The target is a DUF86 domain-containing protein from Leptospira.

Target sequence: MLKNRKNDLLYLLNIIEYIEKIILYSNSFENPETLYETNDQMNYNAILSLLTQIGENSTKLSDETKNEYSYPWKDVVGLRNRIAHDYTGINIFIVFQTIKYSLPSLKEKAYQIIQEGISENIFDKSELLSTKESYYYSHIDFKKLEFEQ

Starting minibinder sequence: SFLYEIDLDNLTDEEWELVSKLKDIFYKVYDSMKEEYGDDFDPDFDDDRYEFTERFLDEYRDEYGEDALKDVTTNELAGFIYGFFFLLYLEKNQ

All structures and outcomes here are computational predictions, judged at the binding interface rather than measured.

## Candidate 1: Phe80

The binder gets tyrosine in place of Phe80, a helix 3 residue that grazes the target's Gln97. It ranks far worse than the starting design. The model cannot place it reliably on the target, perhaps because there is no room for the added hydroxyl.

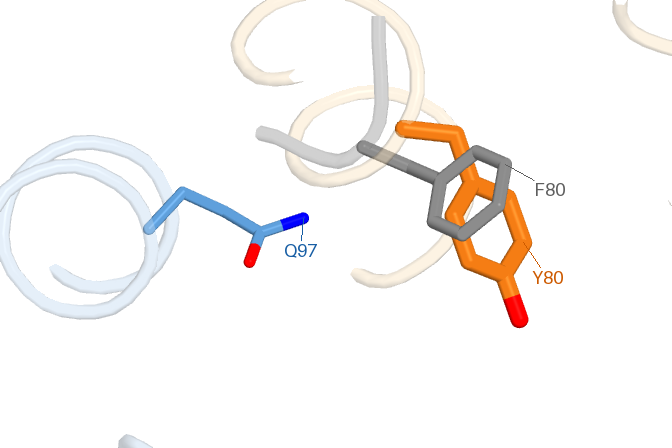
Tyrosine (orange) in place of Phe80 (gray), overlaid on the earlier pose, with target Gln97 (blue). Dashes in these pictures mark polar contacts in a single prediction; the text counts only contacts that most of the models share.

## Candidate 2: Tyr4 and Leu90

Next come isoleucine in place of Tyr4 and threonine in place of Leu90. The loop tyrosine lies against target Pro32, Phe93, Phe96 and Gln97, and the helix 3 leucine against target Tyr71. The pair comes out far behind in the prediction, without a dependable pose. Smaller side chains may leave gaps, though either mutation could be responsible.

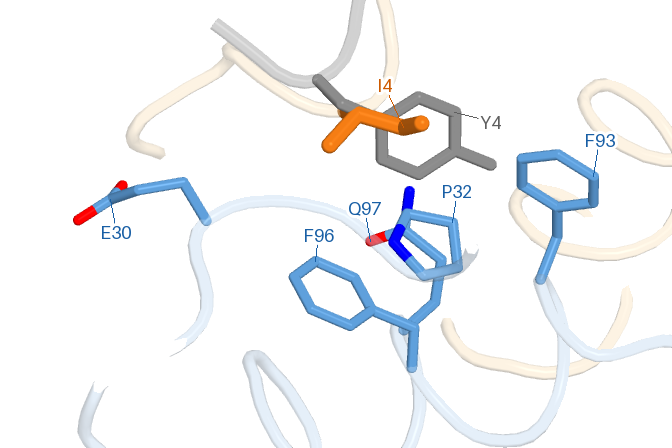
Isoleucine in place of Tyr4, with target Pro32, Phe93, Phe96 and Gln97.

## Candidate 3: Tyr89

Helix 3 takes arginine in place of Tyr89, which rests on target Tyr71 and Pro72 and hydrogen-bonds to the former's backbone. This is expected to help, and the candidate becomes the running best. Arginine forms a salt bridge with target Asp75, the likely source of the gain, while the binder's Phe86 and Leu90 shift their packing.

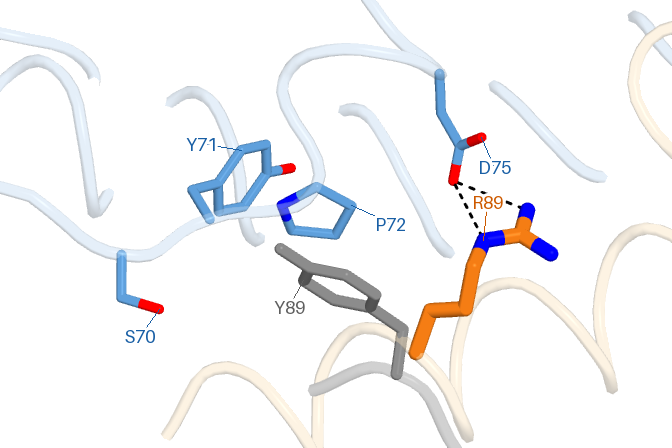
Arginine in place of Tyr89, with target Tyr71, Pro72 and Asp75.

## Candidate 4: Glu76

This candidate has glutamine in place of Glu76, a helix 3 residue touching target Phe93 near the similarly negative target Glu33. It ranks worse than the running best. Glutamine keeps the packing and hydrogen-bonds to Glu33, which looks favorable, so the contacts do not explain the loss.

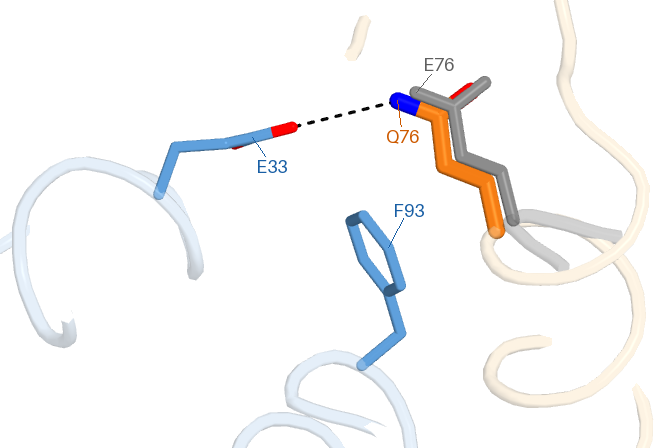
Glutamine in place of Glu76, with target Glu33 and Phe93.

## Candidate 5: Leu87

Valine goes in place of Leu87, which leans on target Tyr101 from helix 3. By the model, the result is far less likely to bind, and its position is uncertain. Valine is shorter and less suited to helices, so both reach and helix stability may suffer.

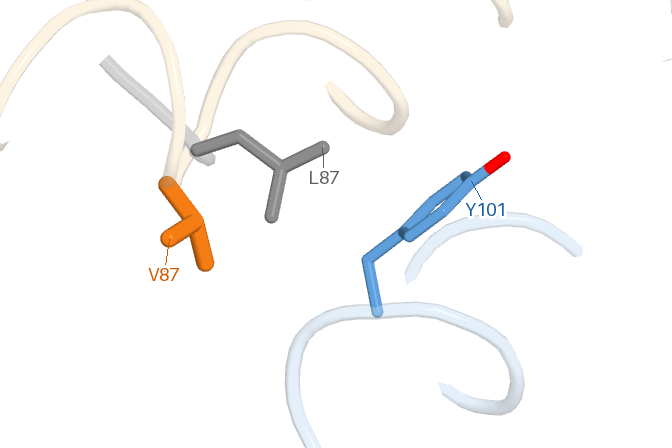
Valine in place of Leu87, overlaid on the earlier pose, with target Tyr101.

## Candidate 6: Tyr4, Ala78 and Phe86

Three mutations arrive together: phenylalanine in place of Tyr4, glutamate in place of Ala78 and serine in place of Phe86. Tyr4 covers the patch around target Phe93 and Phe96. In helix 3, Ala78 has no consistent partner, while Phe86 meets target Pro72, Asp75, Tyr101 and Ser102.

The combination is far inferior by the score and yields no trustworthy pose. Losing the Phe86 ring is a plausible cause, but the effects cannot be separated.

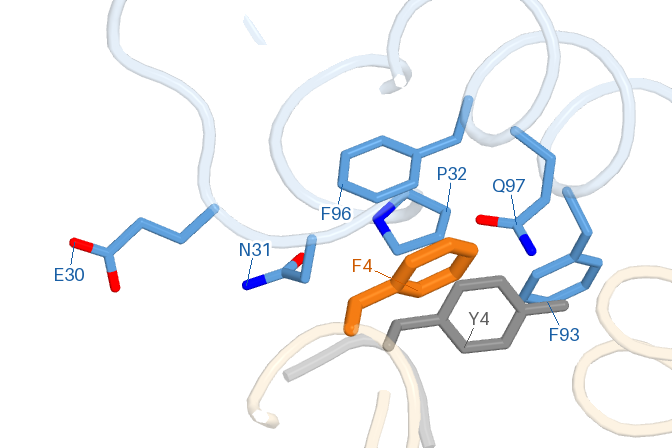
Phenylalanine in place of Tyr4, with target Pro32, Phe93, Phe96 and Gln97.

## Candidate 7: Ala78

Here the only mutation is phenylalanine in place of Ala78, which makes no lasting contact with the target. It is expected to hurt considerably. The ring only brushes target Asn91, and the binder's Leu87 loses contact with target Tyr101, suggesting that the bulk disturbs how helix 3 sits.

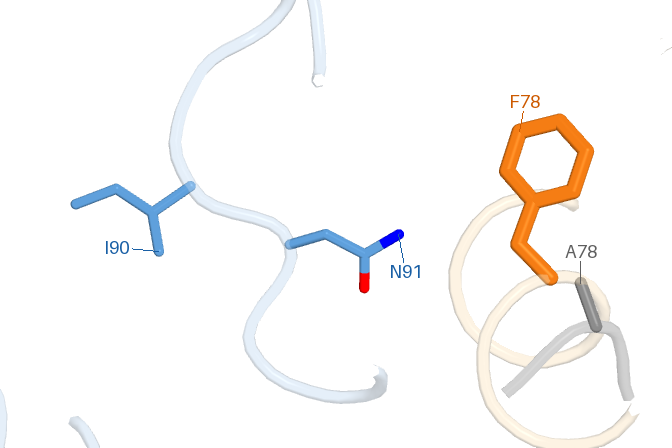
Phenylalanine in place of Ala78, with target Ile90 and Asn91.

## Candidate 8: Asp44 and Asn93

The binder receives asparagine in place of Asp44 and serine in place of Asn93. The loop aspartate forms a salt bridge with target Lys74 but lies near the negative target Asp75. Asn93, at the end of helix 3, hydrogen-bonds to target Ser70 and Tyr71 and touches Pro72 beside them.

This candidate comes out ahead in the prediction, and both mutations carry forward. Asn44 hydrogen-bonds to target Arg82, while Ser93 stays against target Ser70 and Tyr71. The binder's Asn75 also gains contacts with target Thr88 and Ile90, and its Phe80 a backbone hydrogen bond to target Gln97. Relief of charge repulsion may contribute, though neither mutation is tested alone.

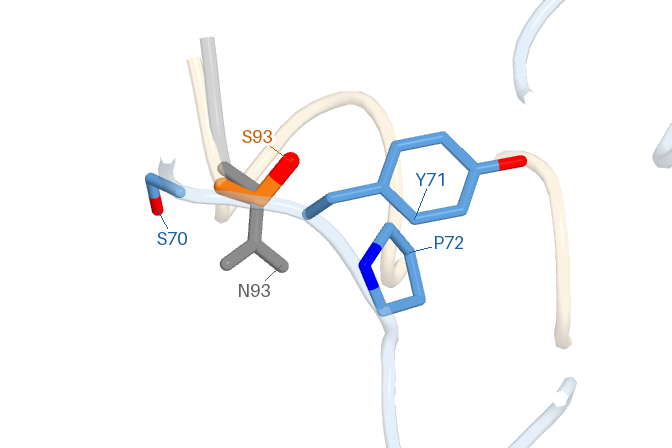
Serine in place of Asn93, with target Ser70, Tyr71 and Pro72.

## Candidate 9: Arg89

Now leucine stands in place of Arg89, which touches target Pro72 and pairs with target Asp75. The design ranks far worse. Leucine still contacts both residues but cannot form the salt bridge, which suggests that charge matters more here than packing alone.

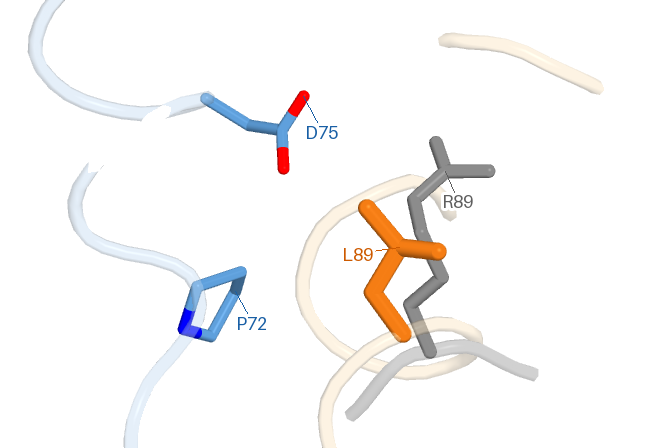
Leucine in place of Arg89, with target Pro72 and Asp75.

## Candidate 10: Asn75 and Phe86

Helix 3 gets aspartate in place of Asn75 and alanine in place of Phe86. The asparagine hydrogen-bonds to the backbone of target Thr88 and rests on target Ile90 and Phe93. The phenylalanine spans target Pro72, Asp75, Tyr101 and Ser102.

The prediction puts this pair far behind. Aspartate trades the old contacts for a backbone hydrogen bond to target Asn91, and alanine scarcely reaches Tyr101 and Ser102. Lost packing at either site could explain the drop.

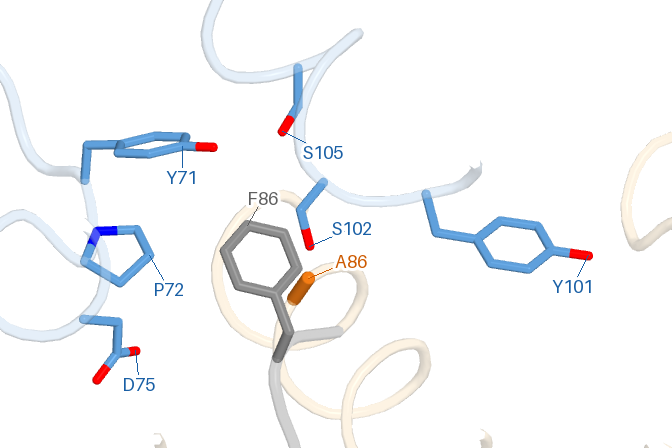
Alanine in place of Phe86, with target Pro72, Asp75, Tyr101 and Ser102.

## Candidate 11: Asp9

The mutation is asparagine in place of Asp9, a loop residue with no regular target partner in the running best. It is superior by the score and is kept. Asparagine only skims target Tyr101, but new hydrogen bonds join the binder's Gly79 to target Gln97 and its Tyr82 to target Arg82. The benefit may therefore be indirect.

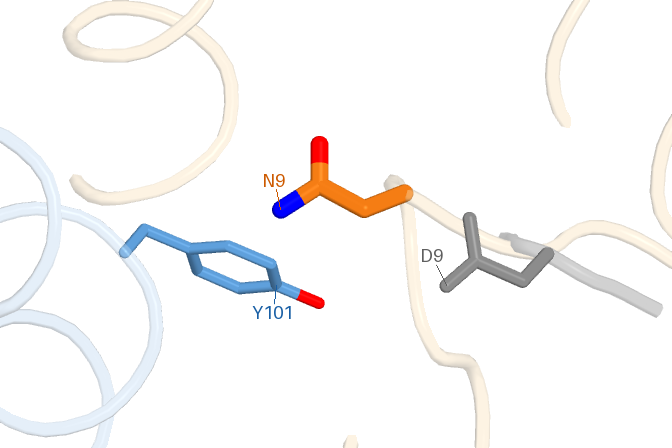
Asparagine in place of Asp9, with target Tyr101 and the old binder overlaid on the new pose.

## Candidate 12: Arg89 and Leu90

This candidate combines aspartate in place of Arg89 with proline in place of Leu90. The arginine pairs with target Asp75, and the leucine sits against target Tyr71, Pro72 and Ser105. Binding becomes far less likely, by the model, and no reliable pose emerges. Aspartate probably repels Asp75 and proline tends to break helices, so either could suffice.

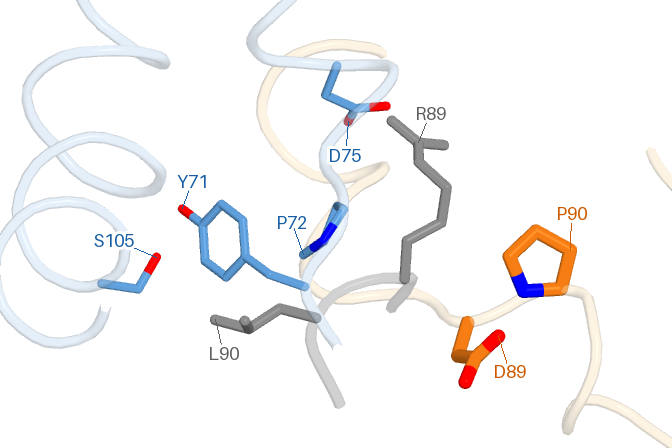
Aspartate in place of Arg89 and proline in place of Leu90, overlaid on the earlier pose, with target Tyr71, Pro72, Asp75 and Ser105.

## Candidate 13: Thr74 and Glu76

Isoleucine in place of Thr74 accompanies glutamine in place of Glu76. The helix 3 threonine has no settled target contact, while the glutamate lies by target Phe93 and Glu33. Together they rank worse. Glutamine again hydrogen-bonds to Glu33, isoleucine finds no partner, and the binder's Phe86 and Leu90 lose some packing. Since glutamine also fell behind alone, it may contribute here.

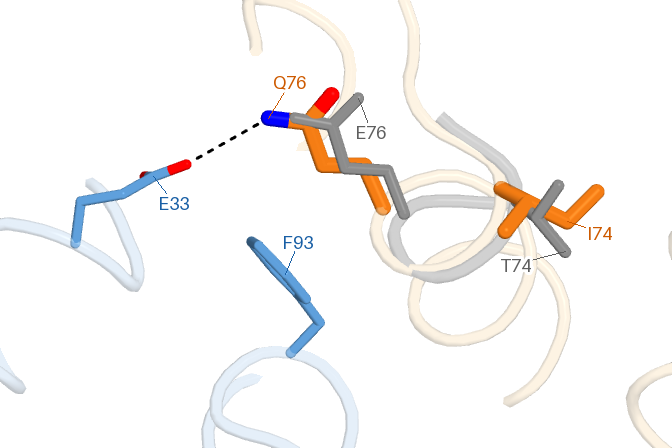
Isoleucine in place of Thr74 and glutamine in place of Glu76, with target Glu33 and Phe93.

## Candidate 14: Asp47

Helix 2 takes glutamate in place of Asp47, which does not consistently touch the target. The prediction is about level, so the running best stays. Glutamate keeps the charge and likewise lacks a partner, probably leaving the interface much as it was.

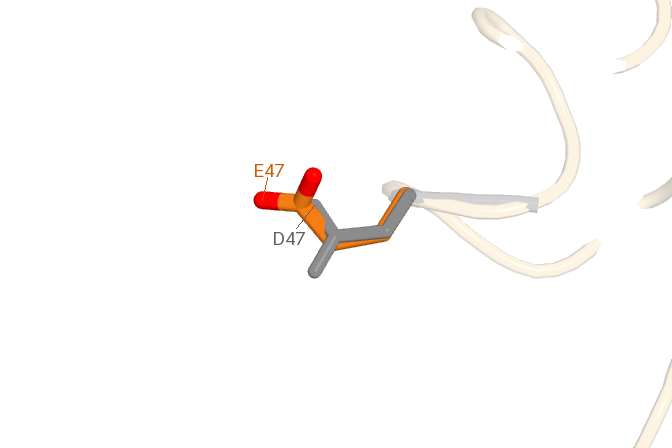
Glutamate in place of Asp47, with no target residue near enough to draw.

## Candidate 15: Phe86

Proline goes in place of Phe86, whose ring lies among target Pro72, Asp75, Tyr101 and Ser102. This is expected to hurt badly, and the model finds no convincing placement. Proline likely both removes the packing and distorts helix 3.

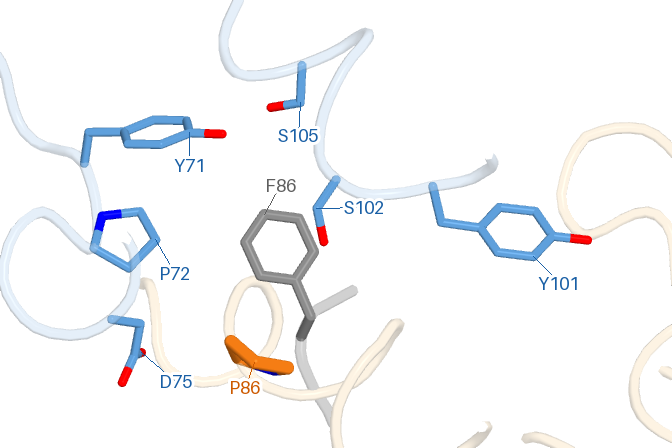
Proline in place of Phe86, with target Pro72, Asp75, Tyr101 and Ser102.

## Candidate 16: Phe45, Glu54 and Leu88

The mutations are threonine in place of Phe45 in a loop, aspartate in place of Glu54 in helix 2, and tyrosine in place of Leu88 in helix 3. None of the old residues holds a stable target contact in the running best.

The trio ranks better and is kept. The new side chains also lack regular partners. Elsewhere, the binder's Tyr4 gains a backbone hydrogen bond to target Lys100, its Tyr82 trades a hydrogen bond to target Arg82 for packing against target Gln97, and some other contacts disappear. The effect seems indirect and cannot be assigned to one mutation.

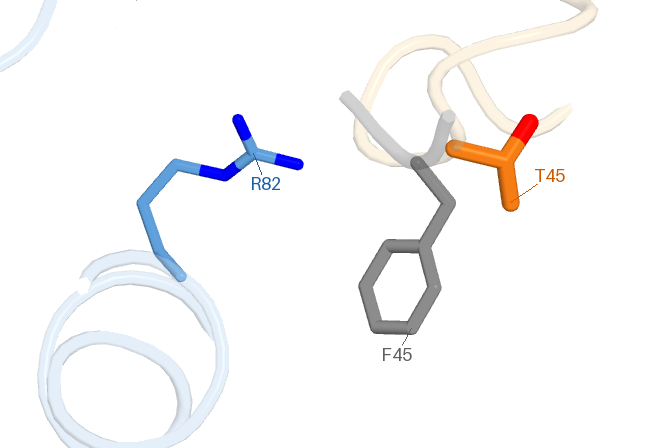
Threonine in place of Phe45, with target Arg82.

## What the target wants

Candidate 16 is the overall best and ranks far better than the start, with a confidently predicted interface. It carries Asn9, Asn44, Thr45, Asp54, Tyr88, Arg89 and Ser93.

Final sequence: SFLYEIDLNNLTDEEWELVSKLKDIFYKVYDSMKEEYGDDFDPNTDDDRYEFTDRFLDEYRDEYGEDALKDVTTNELAGFIYGFFFLYRLEKSQ

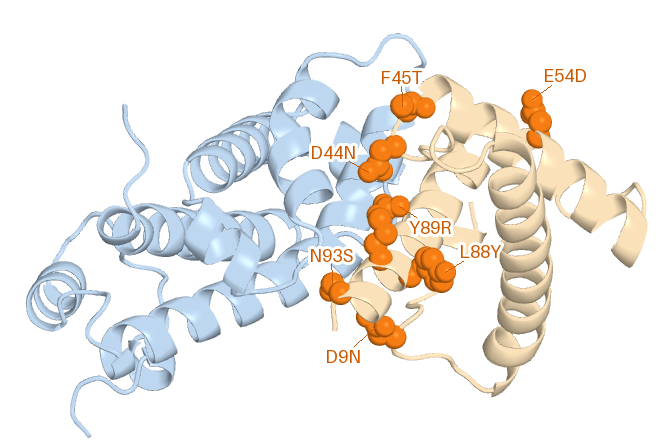
The final complex, with the target pale blue, the binder pale orange and side chains that differ from the start as orange spheres.

The predictions favor an intact helix 3 with large hydrophobic side chains, Phe86, Leu87 and Leu90, facing the target surface around Tyr71, Pro72 and Tyr101. Beside them, they favor a positive charge opposite target Asp75: at binder position 89, arginine outranks both tyrosine and leucine.

Around target Phe93, the best design keeps its aromatic Tyr4 and polar Asn75, though both were changed only in combination. Its Glu76 outranks glutamine despite a nearby negative charge. In the binder's loops, neutral asparagine is favored over aspartate at position 9, and possibly at 44.

The predictions argue against proline in helix 3, smaller side chains on its hydrophobic face, bulk at binder position 78, a hydroxyl on the binder's Phe80 and loss of its positive charge at position 89.